# Substitutions in a minibinder against a Vibrio DUF3024 protein

The target was a DUF3024 domain-containing protein from Vibrio.

Target sequence: MSISEIEQYRLEKAVRALCCSRNQNTPVEQGKLQYEIYTGGVIFSELDFLLDSSHCNSDNPIAKLEYDKRDEHWMLYVAQHDPEEPGVQTWLPYPNLSKQETFDPLLEILEEDPQHMFW

Starting binder sequence: SRLSREPEELEVGERYEFRDPRGNRVNVKRGRDYIRIIYAVDERLYAALLLPDGRAVLFDSDKPSIERRPARNAEEAFELLVRYVEAQ

Folding the sequences together gives this model.
């Protein structure tokens, strides 16, 4: 394990706060931000809500924030879905600034989305 | 349509993905006040954001700069994005 329990706790607290704040301020038709935390990382998803008569309840992964134990950096990734294989995605590094010593700047990028890669 | 569907007819919040004729992945989302197109080419990401005032804002994965061009619909915004990418 390459991150401390204190750093993991900080991640979980920051992720929960970000998602809670975003969901309180997001119009209902834009879908809710969800997350799945694991040791050293988190995957963010949006629950897509389509037309009422054809509800889609599947999560739509959008971003991954993950600690690279080997290189000791945090990495931010953008989800790329395969339209021909549902449920399959690949993760591409967020352009520029995807590697940081701490996760805090990467969470700011996710929230602000200055290059419009997520929202 | 080059965008597989007509993004202006999507519900707000709706998105879809498809591959262009060269196999590149394209992601399209309709927001309340924008349509966003993400184009993944050669492991790099590019985006166009169509705004209500008839402009498309282009984002390059390698640059913080923003290029603003006239575009009246998503088809034109995507055309601009493709041309930008091909010029790189």
């Amino acid at each position: 394990m390459s991150i401390s329990e204190i750093e993991q706790y900080r991640l979980e607290k920051a992720v929960r706060a970000l998602c809670c704040s975003r969901n309180q301020n997001t119009p209902v038709e834009q879908g809710k931000l969800q997350y799945e935390i694991y040791t050293g990382g988190v995957i963010f998803s949006e629950l897509d809500f389509l037309l009422d008569s054809s509800h889609c309840n599947s999560d739509n992964p959008i971003a991954k924030l993950e600690y690279d134990k080997r290189d000791e950096h945090w990495m931010l990734y953008v989800a790329q879905h395969d339209p021909e294989e549902p449920g399959v995605q690949t993760w591409l590094p967020y352009p520029n600034l995807s590697k940081q010593e701490t996760f805090d700047p990467l969470l700011e990028i996710l929230e602000e989305d200055p290059q419009h890669m997520f929202w | 349509s080059r965008l597989s569907r007509e993004p202006e007819e999507l519900e707000v919040g709706e998105r879809y993905e498809f591959r262009d004729p060269r196999g590149n992945r394209v992601n399209v989302k309709r927001g309340r006040d924008y349509i966003r197109i993400i184009y993944a080419v050669d492991e790099r990401l590019y985006a166009a954001l169509l705004l209500p005032d008839g402009r498309a804002v282009l984002f390059d994965s390698d640059k913080p700069s923003i290029e603003r061009r006239p575009a009246r619909n998503a088809e034109e915004a995507f055309e601009l994005l493709v041309r930008y990418v091909e010029a790189q």

All structures and changes in binding were predicted by computer, not measured experimentally.

## The binder's strands

Trial 1, F59Y in the binder's fifth strand, ranked worse than the starting design, which remained the incumbent, or best design so far. Neither could be placed reliably on the target, so no contact explained the cost of the added hydroxyl.

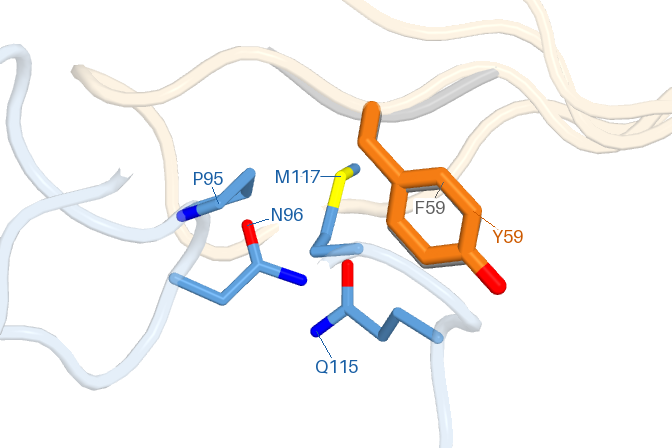
F59Y, with the old side chain in gray, the new one in orange, and target P95, N96, Q115 and M117 in blue. Each close-up shows one of several predicted models, with close polar atoms joined by dashes; only those that persist from model to model count as bonds in the text.

Trial 2 made L49Y/K63R, in the fourth strand and a loop, and ranked lower. The binder's placement stayed uncertain, leaving the effect of each substitution unclear.

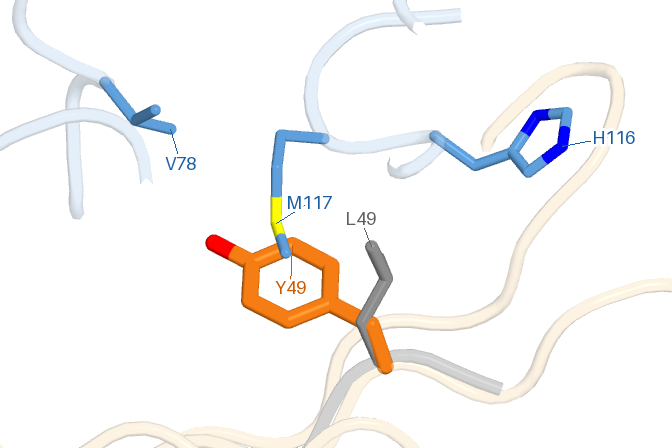
L49Y beside target V78, H116 and M117.

In trial 3, R15L in the first strand left the ranking about the same. Trading a positive charge for a hydrophobic group did not settle the placement, and the starting design was kept.

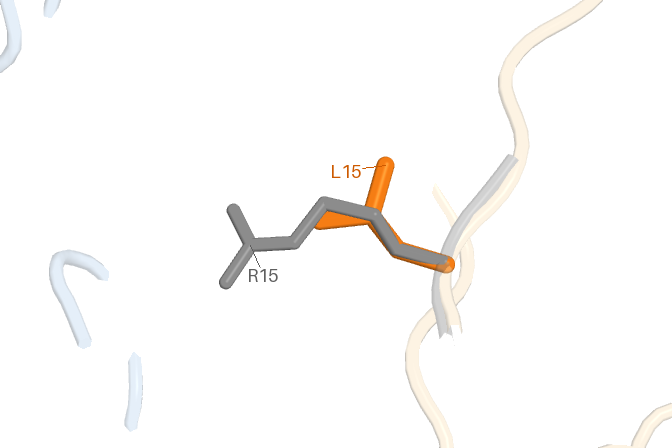
R15L, with no target residue near enough to draw.

Trial 4 introduced G31R/D60G, and computed binding went up sharply, making this the incumbent. The binder now had a well-defined position. In its second strand, R31 lay against target W119 and hydrogen-bonded to that residue's backbone, while in its fifth, the G60 backbone hydrogen-bonded to target N96. Arginine offered reach and donor groups that glycine lacked, and removing aspartate may have eased a close approach, but neither substitution was tested alone.

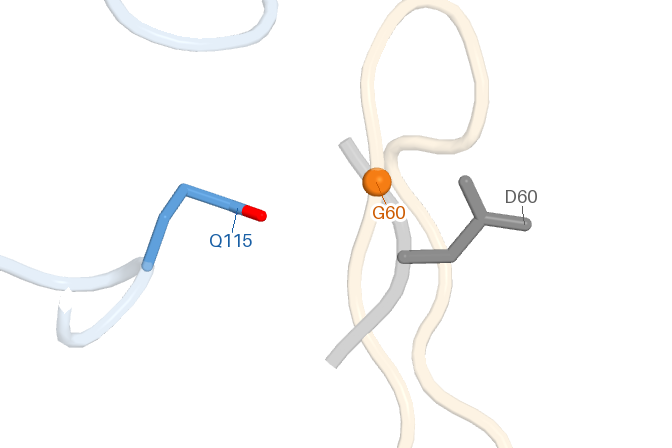
D60G near target Q115.

## The hydrophobic patch and its surroundings

With L45Q, trial 5 ranked far worse. In the binder's fourth strand, L45 had nestled among target V78, Q80, L92, P95 and M117, whereas the variant had no reliable placement. A polar amide probably suited this largely hydrophobic patch poorly.

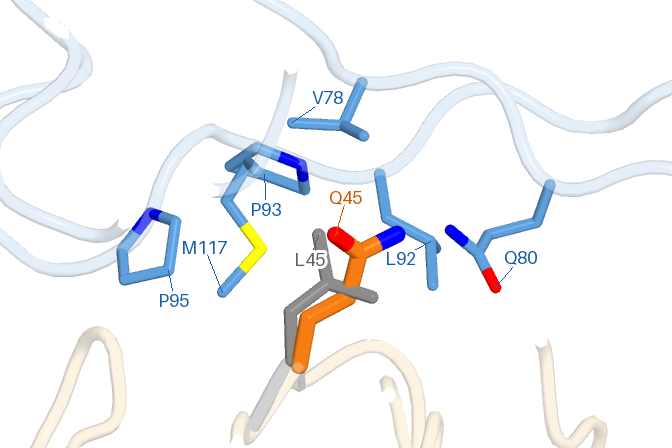
L45Q among target V78, Q80, L92, P93, P95 and M117.

Trial 6, D20S, made no appreciable difference to the ranking and was not retained. Neither side chain at this first-strand position touched the target consistently.

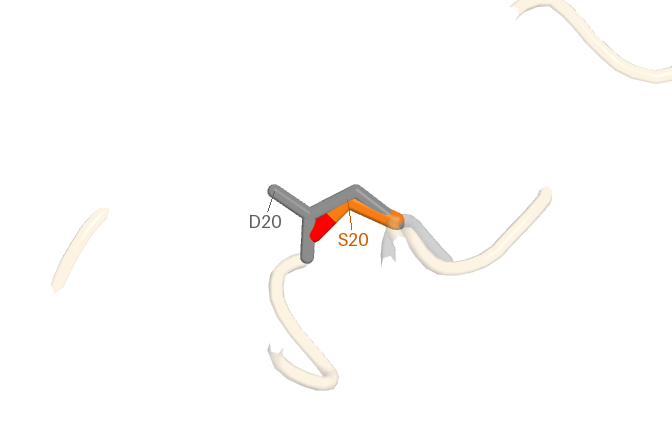
D20S, with no target residue within drawing distance.

Trial 7 made R25A in the second strand and ranked level with the incumbent, which stayed. Binder R25 had hydrogen-bonded to target T90 and the Q80 backbone and rested against H81 and D82; alanine touched target Q80 and P83. Binder L45 lost contact with target Q80, but binder R19 gained a salt bridge to target E84, possibly offsetting the losses.

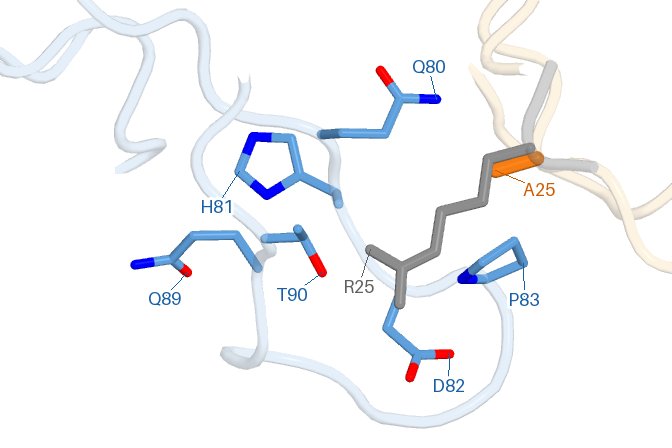
R25A with target Q80, H81, D82, P83, Q89 and T90.

In trial 8, R31K/L45I sent computed binding down. Binder K31 preserved arginine's contacts with target W119, while binder I45 kept most of the patch but lost target L92. Isoleucine's branching near the backbone may have spoiled the fit, though the lysine could also have contributed.

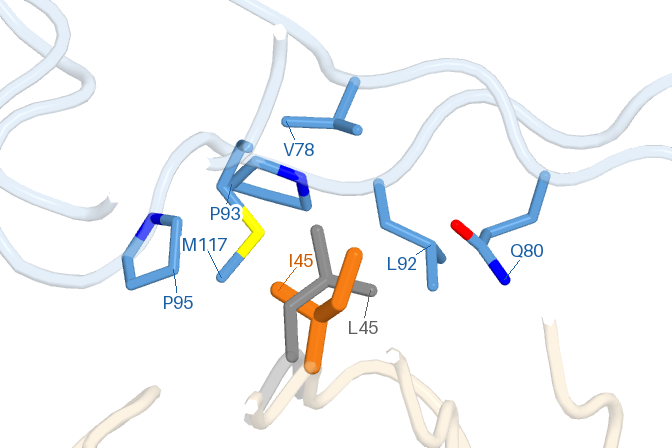
L45I surrounded by target V78, Q80, L92, P93, P95 and M117.

Trial 9, R25P/R31G, ranked far lower. Binder P25 touched only target Q80, and G31 had no lasting contact. Among other shifts, binder K29 reached the backbone of target W119, while binder R15 lost target D48 and N60. Since alanine had been tolerated at position 25, plausible causes were proline distorting the strand, the loss of R31, or both.

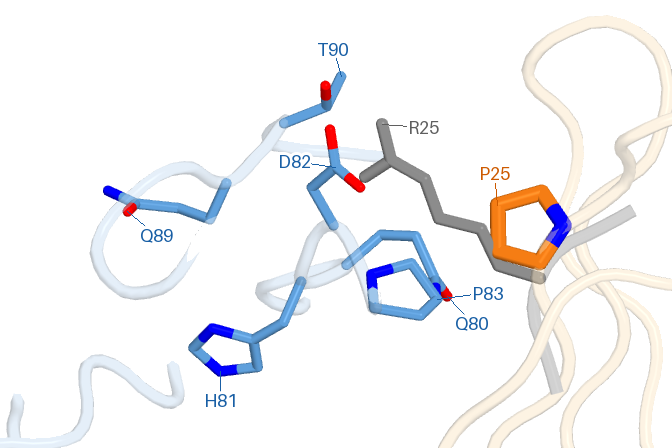
R25P alongside target Q80, H81, D82, P83, Q89 and T90.

Trial 10 made E17A in the first strand, ranked higher and became the incumbent. Glutamate had lain against target H81 and P83, while alanine touched only P83. Nearby, binder R19 formed a salt bridge with target E84, binder R25 shifted from target H81 to P83, and binder N27 met target Q80. Removing a negative charge near the target's acidic loop may have freed these neighbours to engage it.

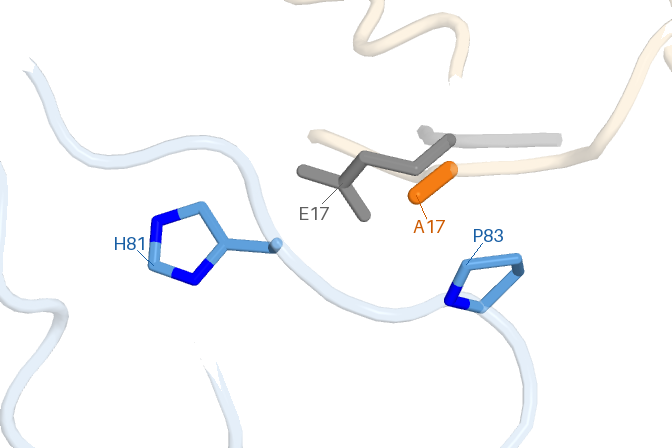
E17A next to target H81 and P83.

For R32N/S61L, in trial 11, computed binding went down steeply. Binder R32, in a loop, had touched target P27 and formed a salt bridge with E29; asparagine merely grazed target Q30. In the fifth strand, binder L61 kept serine's contact with target P95 and added Q115, M117 and a backbone hydrogen bond to N96. Those gains may have been outweighed by the lost charge pair, although hydrogen bonds also rearranged elsewhere.

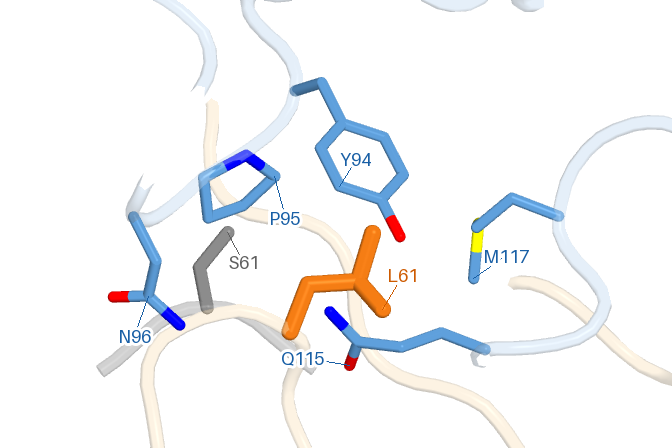
S61L with target Y94, P95, N96, Q115 and M117.

Trial 12, L45F, ranked far worse. Leucine had fitted against target V78, L92 and M117, but with phenylalanine the binder's position became uncertain. Hydrophobicity alone appeared insufficient, perhaps because the ring was too bulky.

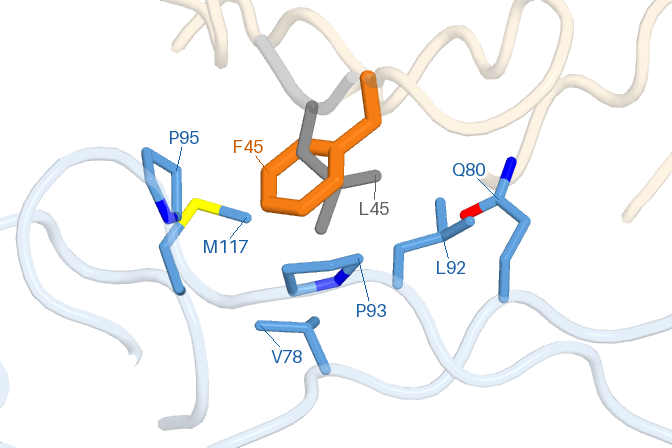
L45F amid target V78, Q80, L92, P93, P95 and M117.

In trial 13, F18V left computed binding essentially unchanged and was not carried forward. Both first-strand side chains only brushed target P83, suggesting that the ring contributed little.

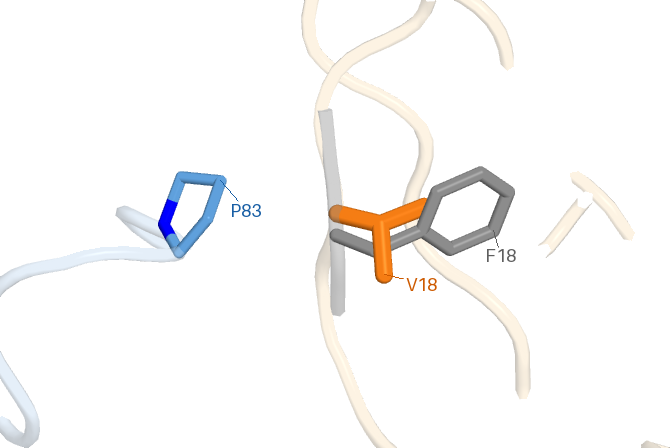
F18V beside target P83.

Trial 14 shortened a binder loop side chain with E43D and ranked about the same, so the incumbent stood. Glutamate had rested on target L92, whereas aspartate skimmed L92 and P93. That packing seemed dispensable.

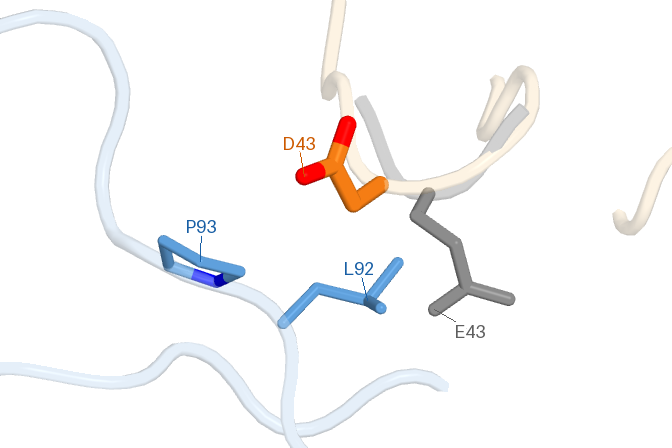
E43D near target L92 and P93.

Trial 15 combined I38V/L45H and ranked far lower. Binder I38, in the third strand, had touched target M117 and made a backbone hydrogen bond to Q80, while binder L45 had covered target V78, L92 and M117. The variant had no dependable placement. Histidine's polar ring was the likelier cause, given the other results at position 45, but valine was not tested separately.

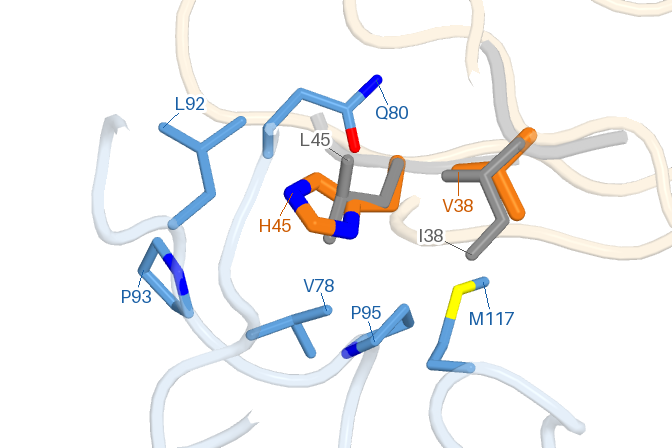
I38V/L45H with target V78, Q80, L92, P93, P95 and M117.

## The polar edges

With R15S/R32D, computed binding went down in trial 16. Binder R15 had formed a salt bridge with target D48 and a hydrogen bond with N60, and serine maintained neither. Binder D32 put a negative charge near target E29, where arginine had made a salt bridge. Both substitutions plausibly weakened the match to these acidic sites.

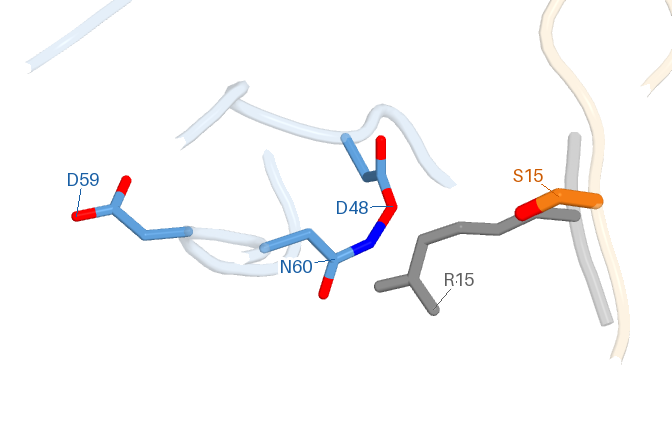
R15S with target D48, D59 and N60.

Trial 17, D62P in a binder loop, ranked better and became the incumbent. The backbone of binder D62 had hydrogen-bonded to target N96, which proline touched only lightly, and the bond from binder G60 to N96 also disappeared. The contacts did not explain the gain; proline may have stiffened the loop in a useful shape.

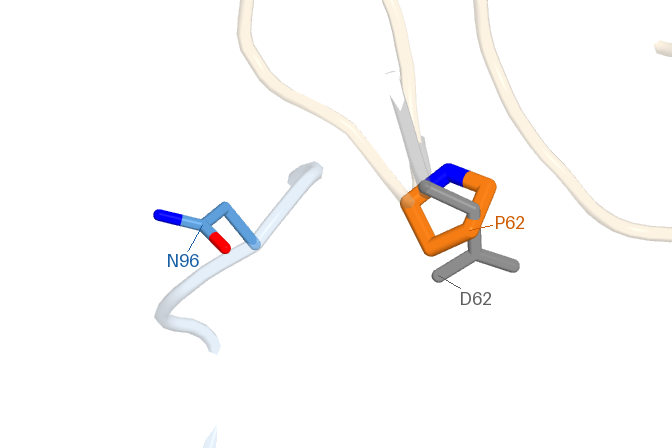
D62P beside target N96.

## The interface as a whole

The best design overall carried E17A/G31R/D60G/D62P and ranked far better than the start.

Final binder sequence: SRLSREPEELEVGERYAFRDPRGNRVNVKRRRDYIRIIYAVDERLYAALLLPDGRAVLFGSPKPSIERRPARNAEEAFELLVRYVEAQ

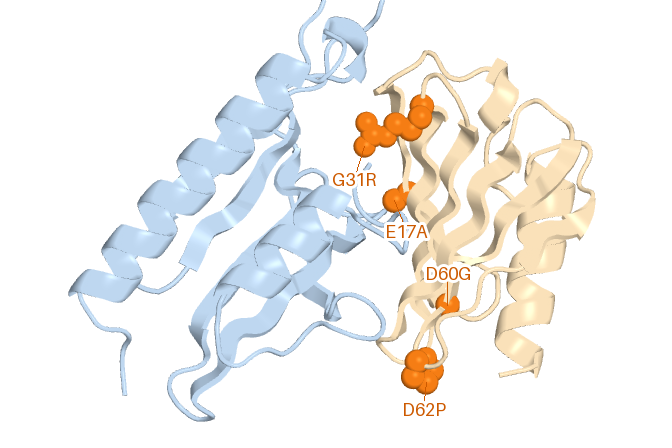
The final complex, with the target in pale blue, the binder in pale orange and side chains that differ from the start as orange spheres.

The predictions favored a closely fitted hydrophobic centre, with binder L45 against target V78, Q80, L92 and M117. Every variant that replaced this leucine ranked lower, suggesting a need for both its shape and its nonpolar character. Binder I38, L49 and F59 extended the packing across target Q115, H116 and M117.

Around that centre, the predictions favored long, positive side chains. Binder R31 paired with target E46 and joined binder Y34 and R36 in hydrogen-bonding to the backbone at the end of the target chain. Binder R15, R19 and R32 paired with target D48, E84 and E29, respectively. Alanine was preferred to glutamate at binder position 17 and proline to aspartate at 62, while G60 was supported only together with R31.

Binder positions 18, 20, 25 and 43 tolerated smaller side chains. The predictions argued against polar or aromatic residues at binder position 45 and, on the less certain evidence of paired substitutions, against proline at 25 or removing the positive charges at 15, 31 and 32.